# Reading a Binder Interface on a Flatworm CH Domain

The target is a calponin-homology (CH) domain-containing protein from Platyhelminthes, the flatworms. CH domains are best known from proteins that bind actin. Every structure and every binding effect below is computed, and none has been measured.

Target sequence: MDYRAAKSGFAREVQQRISEKYNAEDAGKALRWIRTLPVPAGMPDVLKEAAEKIPAEISTAQPDEFYEYLKDGLALGYLIGCLKPNEVSTRLGTKCWTVATSPIFETNRQRERIGAFLKFCEETGVGSASVFQTDQLFEKTNLPQVVICLTQLGIEAQAKEGYPGPQGYWLQKHQANKRNFTEEQLKGGDTVIGLQMGYTGGANQSGVSFGAHRHVMDMH

The binder is a small protein built from helices.

Starting binder sequence: SEYERLLEEAFGEIPKYDDDDLLELMVGIVKYSEDPDRMARKMVRRLNRREIRNLYRRVKRVERRLKRDNPKEWRKFKRRFARGKRLIRERM

Folding the sequences together gives this model.
């Protein structure tokens, strides 16, 4: 009862600003992208089933449906396997990729799946400013950041040698980096701009930024 | 919290868990509960002395397995569940 007053006032204003940054077209594009990828051998059936719930021709996704497609982490595992088809057994063979009937075990596994996806994003080259934290998806507190992460994952994955998906689906990496701020990022608002600037030459990489940074030269 | 409610529901099922389930539950308490010590106290309160003695033996067994198979996760478990093991010992 007493909890309601303090949380609802400030927390509601923050959530409203976050919700205003959500882009249904970008969310739909990211979900549709998952459906464009060839299915590798050995993909667990439960992951294929989760991805198949996403309509193959989805154009936009409202926040609630975007959340429901992704919150259990299974479609995110499907995406990992599609992007790393030779690593399915090592990445997707762990216990968290099976569905538990016990609610406590399943809720733990869902967080594990999202965590594994975030680690994969970082390994693929998504900057720390563009990733999300597990509870931003799991607790539905910042879905725009999840869309940003998927978009950046798409850009990074498309740039890799051997990318299995459609070429040209995402912006070319050089074009996105060259402008510092894409039209999508500018429409996404201040949080996207702050994270992007931190990634390209700001806080996260300013101590270790490679090409224009003394730290890289000093480290040898 | 909803997570802690689910944990409390699971405490009644502990005698039915195999070692894999018990390990998964214990690691989950460490990783995802806000207050592992409070959850350990609630767990101990739910069990009789025979069940506590059995749990202590089983927790030691699954901890040895965790140490062998995943030392990094074992160090986290050891640190964050030390009070829980003590509470179990004191109830025995």
């Amino acid at each position: 009862m007493d909890y309601r007053a303090a949380k609802s006032g400030f927390a509601r204003e923050v959530q409203q600003r976050i919700s205003e940054k959500y882009n249904a077209e970008d969310a739909g594009k990211a979900l549709r992208w998952i459906r464009t990828l060839p299915v590798p051998a050995g993909m667990p059936d439960v992951l294929k089933e989760a991805a198949e719930k996403i309509p193959a021709e989805i154009s936009t996704a409202q926040p609630d449906e975007f959340y429901e497609y992704l919150k259990d982490g299974l479609a995110l595992g499907y995406l990992i396997g599609c992007l790393k088809p030779n690593e399915v057994s090592t990445r997707l063979g762990t216990k968290c990729w099976t569905v538990a009937t016990s609610p406590i075990f399943e809720t733990n596994r869902q967080r594990e799946r999202i965590g594994a996806f975030l680690k994969f994003c970082e390994e693929t080259g998504v900057g720390s400013a563009s990733v999300f934290q597990t509870d931003q998806l799991f607790e539905k507190t910042n879905l725009p950041q999840v869309v940003i992460c998927l978009t950046q994952l798409g850009i990074e994955a498309q740039a890799k040698e051997g990318y299995p998906g459609p070429q040209g689906y995402w912006l070319q990496k050089h074009q996105a980096n060259k402008r510092n701020f894409t039209e999508e990022q500018l429409k996404g608002g201040d949080t996207v701009i702050g994270l992007q600037m931190g990634y390209t030459g700001g806080a996260n990489q300013s101590g270790v930024s490679f090409g224009a940074h003394r730290h890289v030269m000093d480290m040898h | 919290s909803e997570y802690e409610r689910l944990l409390e529901e699971a405490f009644g099922e502990i005698p039915k868990y195999d070692d894999d389930d018990l390990l998964e539950l214990m690691v989950g308490i460490v990783k995802y509960s806000e207050d592992p010590d409070r959850m350990a106290r609630k767990m101990v309160r739910r069990l009789n002395r025979r069940e506590i003695r059995n749990l202590y033996r089983r927790v030691k067994r699954v901890e040895r397995r965790l140490k062998r198979d995943n030392p990094k996760e074992w160090r986290k478990f050891k640190r964050r569940f030390a009070r829980g093991k003590r509470l179990i010992r004191e109830r025995m």

In the starting model, two binder helices and the loop between them lie against a stretch of the target running from Lys95 to Glu122. From helix 1, the binder's Tyr3, Leu6, Leu7 and Ala10 gather around the target's Ile104. Tyr3 also reaches the target's Thr107 and Asn108, with a hydrogen bond to Asn108, and Leu6 also touches the target's Pro103. In the loop, the binder's Tyr17 meets the target's Phe105. From helix 2, the binder's Asp21, Glu24 and Leu25 also touch Phe105, and Leu25 reaches Ile104 as well. Glu24 forms salt bridges with the target's Lys95 and Arg109, Lys31 forms one with its Glu112, and Tyr32 lies over its Asn108, Arg111 and Glu112, with a hydrogen bond to Glu112.

Each round alters the running best, which at first is this starting design. A change is carried forward only if the prediction improves. Changes are written in short form, so D20E means that the binder's Asp20 becomes Glu.

## The two contact helices

Good or bad for predicted binding: D20E, E24M and Y32N together? All three sit on the binder's helix 2. Asp20 only grazes the target's Lys95, Glu24 pairs with Lys95 and Arg109, and Tyr32 covers Asn108, Arg111 and Glu112.

Prediction: Bad, by a large margin, so the running best stands. The model no longer settles on a clear placement for the binder. Met24 has no charge to offer two basic target residues, and Asn32 has no aromatic ring; either loss could matter, and this round cannot separate them.

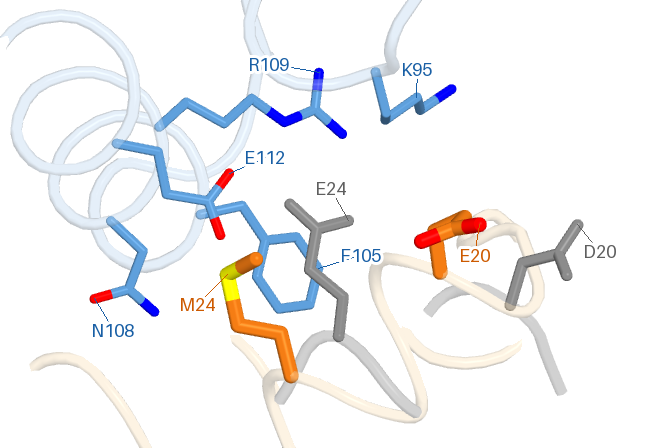
Close-up of E24M and D20E near the target's Lys95, Phe105, Asn108, Arg109 and Glu112, with the old side chains gray, the new ones orange and the target's residues blue. Here and below, any dashes link polar atoms that lie close in one sampled model; the description keeps to bonds found in a majority of the models.

Determine whether predicted binding rises after L6S, D21K and K31A. The binder's Leu6 rests on the target's Pro103 and Ile104, Asp21 touches Phe105, and Lys31 pairs with Glu112.

Prediction: No, it falls steeply, and none of the three is kept. The binder loses its well-defined position. Ser6 is small and polar where the target is nonpolar, and Ala31 cannot pair with an acid. Both are plausible causes, but the changes came together.

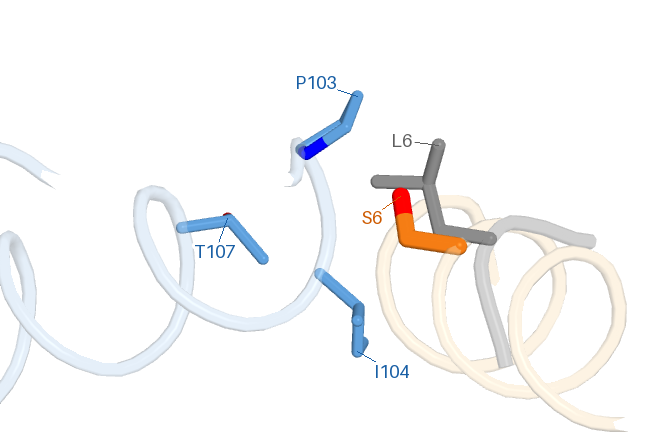
Close-up of L6S, laid onto the earlier design's pose, with the target's Pro103, Ile104 and Thr107.

With respect to the target, would you kindly let me know whether the Y3G, L7N, A10S variant is predicted to improve on the running best? All three residues are on the binder's helix 1 and touch the target's Ile104; Tyr3 also reaches Thr107 and Asn108.

Prediction: No, a large step backward, and the running best is unchanged. No dependable arrangement emerges. Gly3 has no side chain with which to replace the tyrosine's contacts, which probably hurts, though the shares of the other two changes stay unknown.

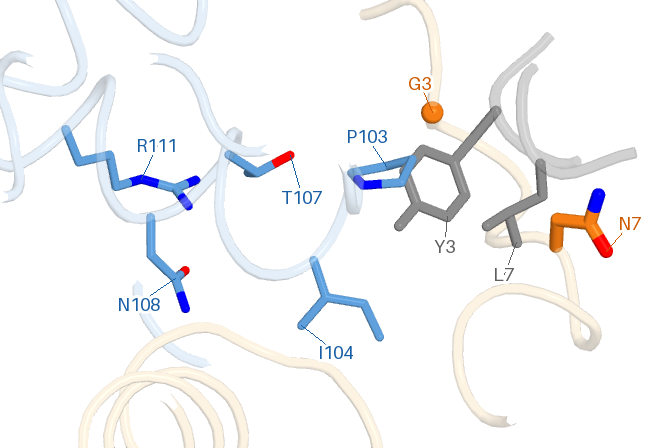
Close-up of Y3G and L7N with the target's Pro103, Ile104, Thr107, Asn108 and Arg111.

Is Y32E something I'd regret ordering, going by predicted binding? The binder's Tyr32, on helix 2, lies across the target's Asn108, Arg111 and Glu112 and hydrogen-bonds to Glu112.

Prediction: Probably; binding gets much worse, and Tyr32 stays. This time the change is alone, so the loss belongs to it. The predicted placement dissolves, likely because Glu32 gives up the aromatic ring and sets a negative charge near the target's own Glu112.

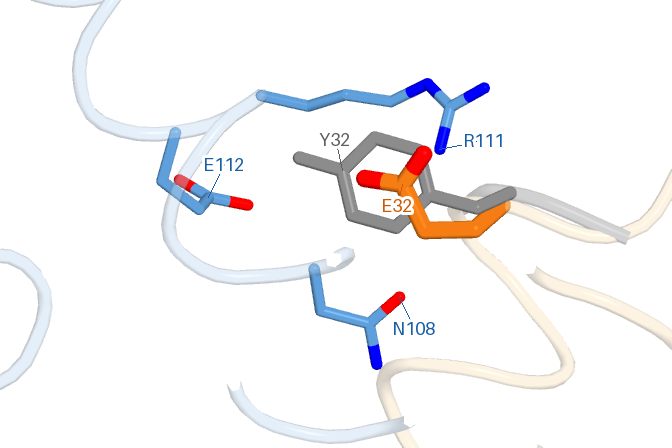
Close-up of Y32E, laid onto the earlier design's pose, with the target's Asn108, Arg111 and Glu112.

True or false: L7H, E24R and K31Y together would boost the binder's predicted affinity for the target. The binder's Leu7 touches Ile104, Glu24 pairs with Lys95 and Arg109, and Lys31 pairs with Glu112.

Prediction: False; affinity drops sharply, and all three are discarded. The model finds no convincing way to seat the binder. Arg24 would face two positive target residues, a likely source of repulsion, while Tyr31 lacks the charge that paired with Glu112. The round does not divide the blame.

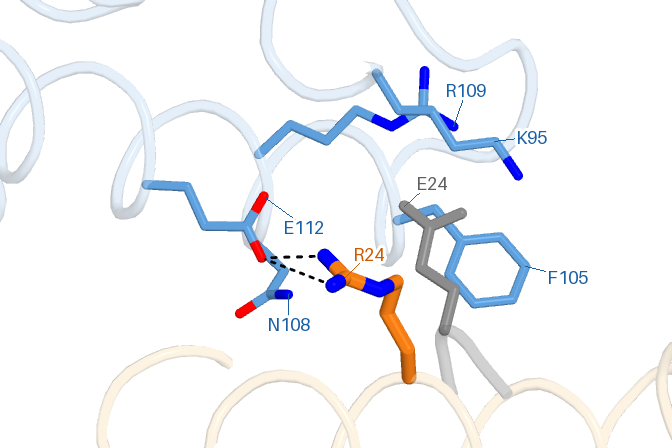
Close-up of E24R with the target's Lys95, Phe105, Asn108, Arg109 and Glu112.

Good or bad for predicted binding: L6A? The binder's Leu6, on helix 1, sits against the target's Pro103 and Ile104.

Prediction: Bad, and heavily so; Leu6 remains. The binder's position becomes uncertain from this one change. Alanine is nonpolar too, so polarity is not the issue here. The likelier reason is size: Ala6 is too short to fill the space beside Pro103 and Ile104.

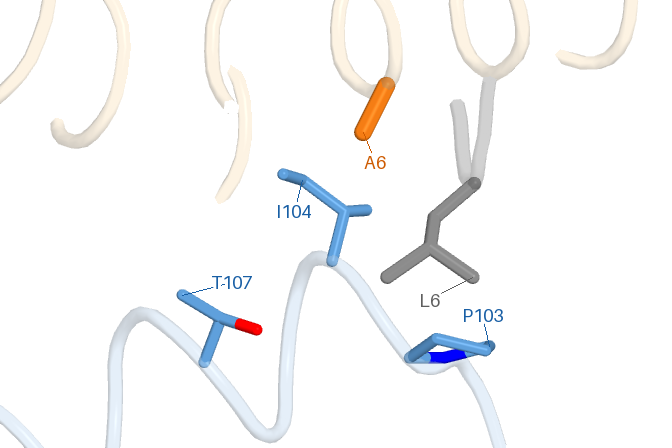
Close-up of L6A with the target's Pro103, Ile104 and Thr107.

Determine whether predicted binding rises after Y3F, D21M and K31H. The binder's Tyr3 touches the target's Ile104, Thr107 and Asn108 and hydrogen-bonds to Asn108, Asp21 touches Phe105, and Lys31 pairs with Glu112.

Prediction: No, it falls far, and the running best carries on unaltered. No trustworthy pose results. Phe3 keeps the ring but lacks the hydroxyl, and His31 is a less reliable positive charge than lysine. Either could contribute, as could the loss of Asp21's charge.

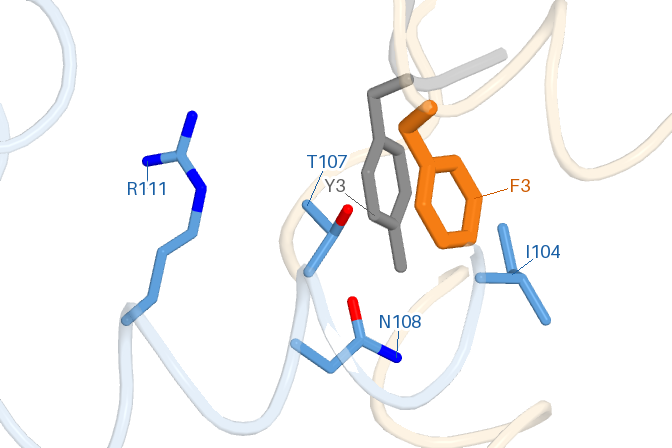
Close-up of Y3F with the target's Ile104, Thr107, Asn108 and Arg111.

## Helix 3 and the loop at Tyr17

With respect to the target, would you kindly let me know whether the V44L variant is predicted to be an improvement on the running best? The binder's Val44 is on helix 3 and has no steady contact with the target.

Prediction: Yes, an improvement, and V44L joins the running best. Leu44 does not touch the target either. The pose shifts, and the binder's Asp21 loses its packing against Phe105. The contacts don't explain the gain; a larger nonpolar side chain might steady the binder itself, but that is a guess.

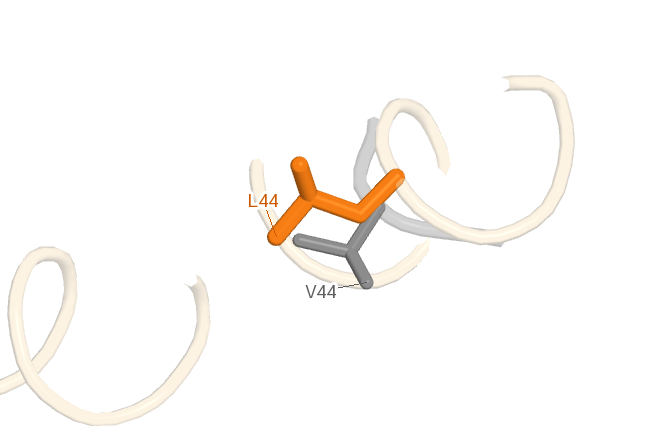
Close-up of V44L, with the old binder laid onto the new pose and no target residue close enough to be drawn.

Is Y17A something I'd regret ordering, going by predicted binding? The binder's Tyr17, in the loop between helices 1 and 2, rests on the target's Phe105.

Prediction: Probably; binding gets much worse, and Tyr17 stays. Ala17 still touches Phe105, but the binder shifts. Asp18 and Asp21 gain salt bridges with the target's Lys95, and Asp21 packs on Phe105, while Tyr3 loses its packing on Thr107 and Asn108 and Leu6 loses Pro103. The small alanine probably anchors the loop less well, and the new charge pairs don't make up for it.

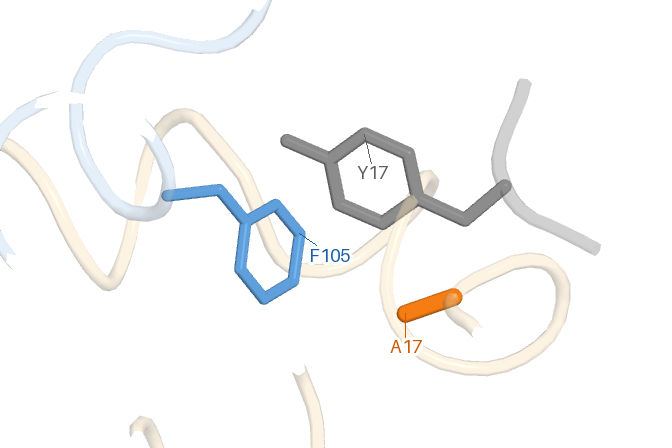
Close-up of Y17A with the target's Phe105, the old binder laid onto the new pose.

True or false: Y17L would boost the binder's predicted affinity for the target. The residue being replaced is again the binder's Tyr17, against the target's Phe105.

Prediction: False; affinity drops sharply, and the tyrosine is retained. The placement is no longer clear. Leucine is bulkier than alanine and still nonpolar, so grease alone seems not to be enough; the aromatic ring facing Phe105 is probably what is missed.

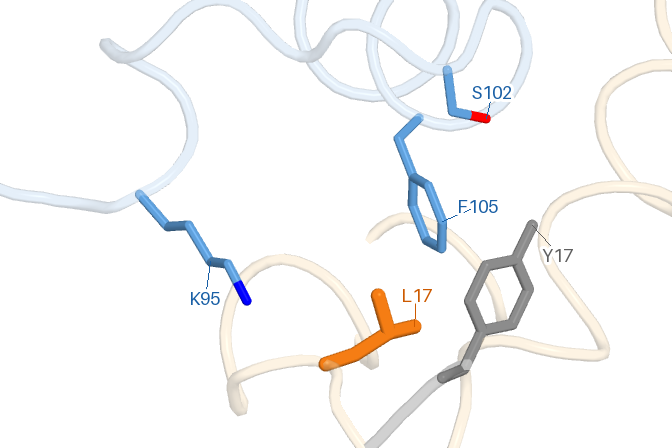
Close-up of Y17L, laid onto the earlier design's pose, with the target's Lys95, Ser102 and Phe105.

Good or bad for predicted binding: L6M, Y17H and N70D together? The binder's Leu6 touches Pro103 and Ile104, Tyr17 touches Phe105, and Asn70, in a loop farther along, only brushes the target's Lys119.

Prediction: Bad, though the loss is less severe than a collapse, and nothing is kept. Met6 and His17 hold the same target contacts as their predecessors, Asp70 has no steady one, and Asp21 now packs on Phe105 in a shifted pose. The contacts don't account for the decline. His17 is smaller and more polar than tyrosine, which may play a part.

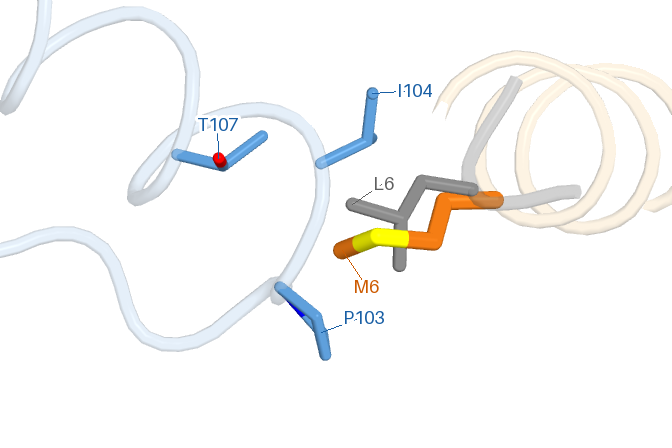
Close-up of L6M with the target's Pro103, Ile104 and Thr107, the old binder laid onto the new pose.

## Both contact helices again

Determine whether predicted binding rises after Y3K. The binder's Tyr3, near the start of helix 1, touches the target's Ile104, Thr107 and Asn108 and hydrogen-bonds to Asn108.

Prediction: No, it falls a long way, and Tyr3 stays. The model cannot place the binder with any assurance. This change stands alone, so the cost is its own: a charged, flexible lysine is likely a poor substitute for an aromatic ring beside Ile104.

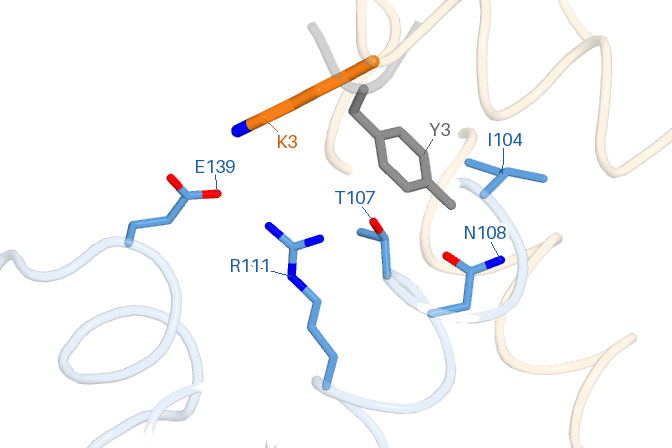
Close-up of Y3K, laid onto the earlier design's pose, with the target's Ile104, Thr107, Asn108, Arg111 and Glu139.

With respect to the target, would you kindly let me know whether the D21N, E24A, Y32H variant is predicted to improve on the running best? On the binder's helix 2, Asp21 now only skims Lys95 and Phe105, Glu24 pairs with Lys95 and Arg109, and Tyr32 packs on Asn108 and Arg111 and hydrogen-bonds to Glu112.

Prediction: No, a large step backward, and all three are dropped. The pose becomes unreliable. Two of the changes remove negative charge facing basic target residues, which likely weakens the attraction there, but His32 may also contribute.

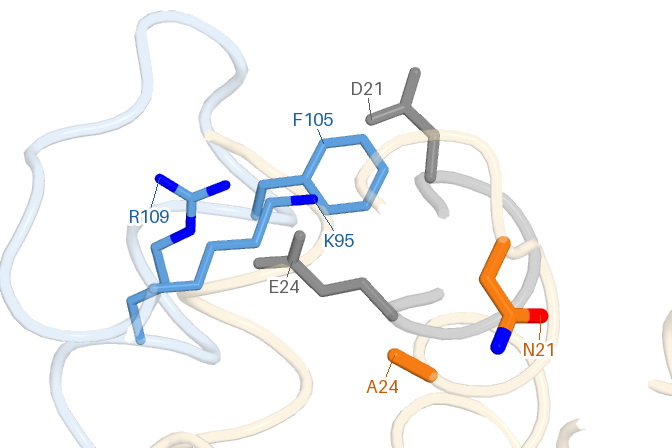
Close-up of D21N and E24A, laid onto the earlier design's pose, with the target's Lys95, Phe105 and Arg109.

Is L6R something I'd regret ordering, going by predicted binding? The binder's Leu6 still sits against the target's Pro103 and Ile104.

Prediction: Probably; binding gets much worse, and Leu6 is kept. The binder again has no settled position. Arg6 is long enough to reach, but its charge is likely out of place against two nonpolar residues.

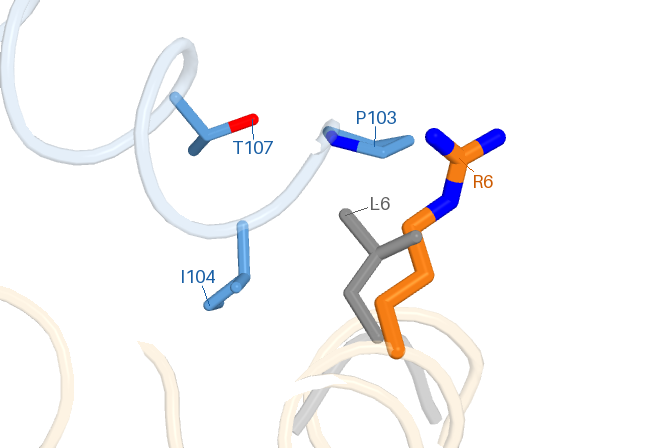
Close-up of L6R, laid onto the earlier design's pose, with the target's Pro103, Ile104 and Thr107.

## Helix 4 and the edge near Lys119

True or false: M26F, R65N and K67R together would boost the binder's predicted affinity for the target. Met26 is on the binder's helix 2, and Arg65 and Lys67 are on helix 4. None has a steady contact with the target.

Prediction: True, affinity goes up, and all three join V44L in the running best. The new residues don't touch the target either, but the pose shifts: the binder's Asn70 now packs on Lys119, and its Lys72 forms a salt bridge with Glu122. That added pairing of opposite charges may help. Which change brings it about is unknown.

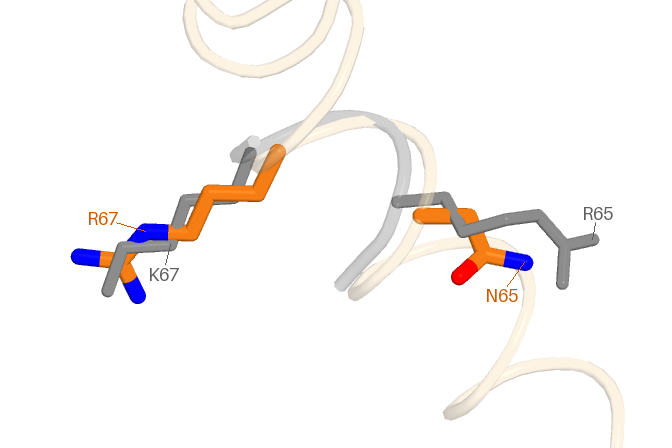
Close-up of R65N and K67R, with no target residue close enough to be drawn.

Good or bad for predicted binding: Y17L, D21W and N70K together? The binder's Tyr17 packs on Phe105, Asp21 barely reaches it, and Asn70 packs on Lys119.

Prediction: Bad, by a wide margin, so the running best holds. Trp21 does pack on Phe105 and Arg109, but Leu17 now only grazes Phe105, and Lys70 loses steady contact, perhaps because it meets the target's Lys119 with a matching charge. The new tryptophan contacts don't rescue the group, whose separate effects remain mixed.

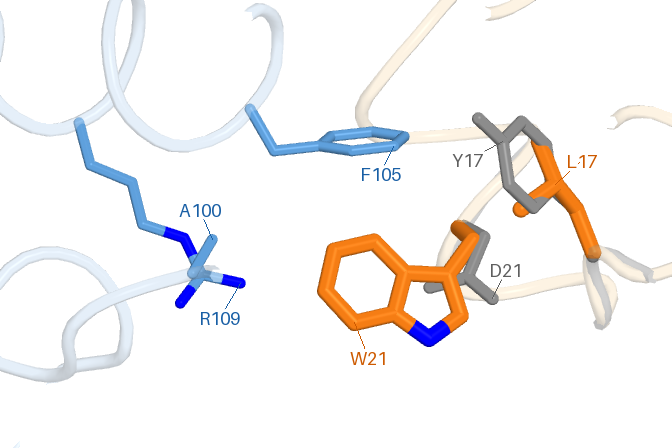
Close-up of D21W and Y17L with the target's Ala100, Phe105 and Arg109, the old binder laid onto the new pose.

Determine whether predicted binding rises after D69N. The binder's Asp69, on helix 4, makes only a faint contact with the target's Lys119.

Prediction: No, it stays flat, and Asp69 is retained. Asn69 touches Lys119 just as faintly. The pose shifts, bringing the binder's Glu73 near the target's Glu112, a pairing of like charges. So slight a contact probably has little to lose.

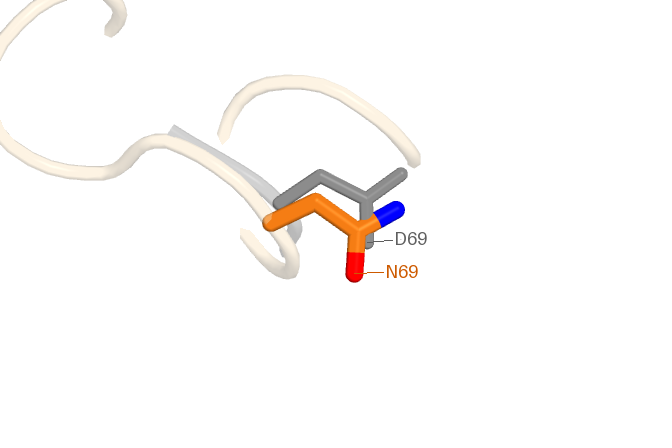
Close-up of D69N, with no target residue close enough to be drawn.

With respect to the target, would you kindly let me know whether the L7E variant is predicted to be an improvement on the running best? The binder's Leu7, on helix 1, packs on the target's Ile104.

Prediction: No, roughly equal, so Leu7 stays. Glu7 still packs on Ile104, probably through the nonpolar part of its chain, although the binder's Ala10 and Leu25 lose their contacts there. Why those losses cost so little is not clear from the contacts.

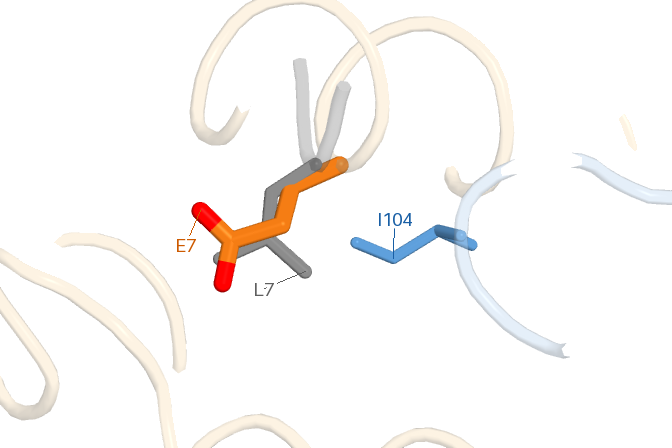
Close-up of L7E with the target's Ile104.

## The finished design and what this target wants

The overall best is the running best after M26F, R65N and K67R were added to V44L. Those four changes are all that separate it from the start, and it is predicted to bind far better.

Final binder sequence: SEYERLLEEAFGEIPKYDDDDLLELFVGIVKYSEDPDRMARKMLRRLNRREIRNLYRRVKRVERNLRRDNPKEWRKFKRRFARGKRLIRERM

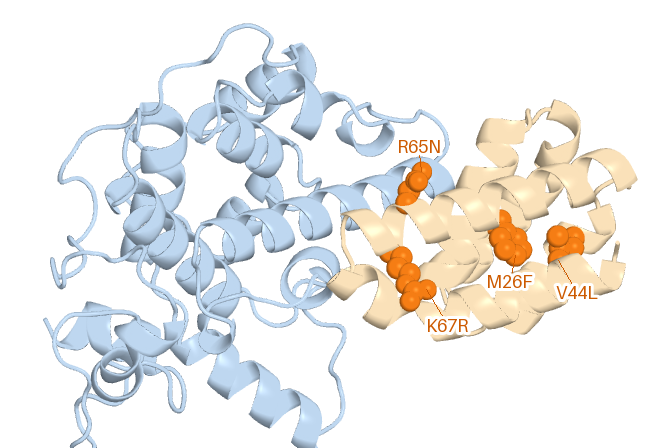
The whole final complex, with the target pale blue, the binder pale orange, and the side chains that differ from the start shown as orange spheres.

The predictions favor a binder that keeps a few well-matched contacts. At position 3, they favor tyrosine beside the target's Ile104, Thr107 and Asn108: lysine alone is very costly, and the groups containing glycine or phenylalanine fail too. Position 6 wants a side chain that is both large and nonpolar against Pro103 and Ile104. Alanine is too small and arginine is charged, while methionine keeps the contacts but was tried only within a weaker group. Position 17 favors tyrosine, with its large aromatic ring, against Phe105: neither alanine nor leucine suffices, and histidine was tried only in that same weaker group. Position 32 favors tyrosine near Asn108, Arg111 and Glu112, and a glutamate there is best avoided.

The charge lessons are less certain. Glu24 suits Lys95 and Arg109, and Lys31 suits Glu112, and every group that replaces either one is predicted to do much worse. Yet neither was tested alone, so keeping both is prudent rather than proven. The same caution covers Asp21. Position 7 is more forgiving, as it accepts glutamate with little predicted change.

Finally, residues away from the target can matter. Both improvements come from such positions, and the second brings new contacts with Lys119 and Glu122. The predictions favor leaving the central contacts intact and looking for gains in the residues around them.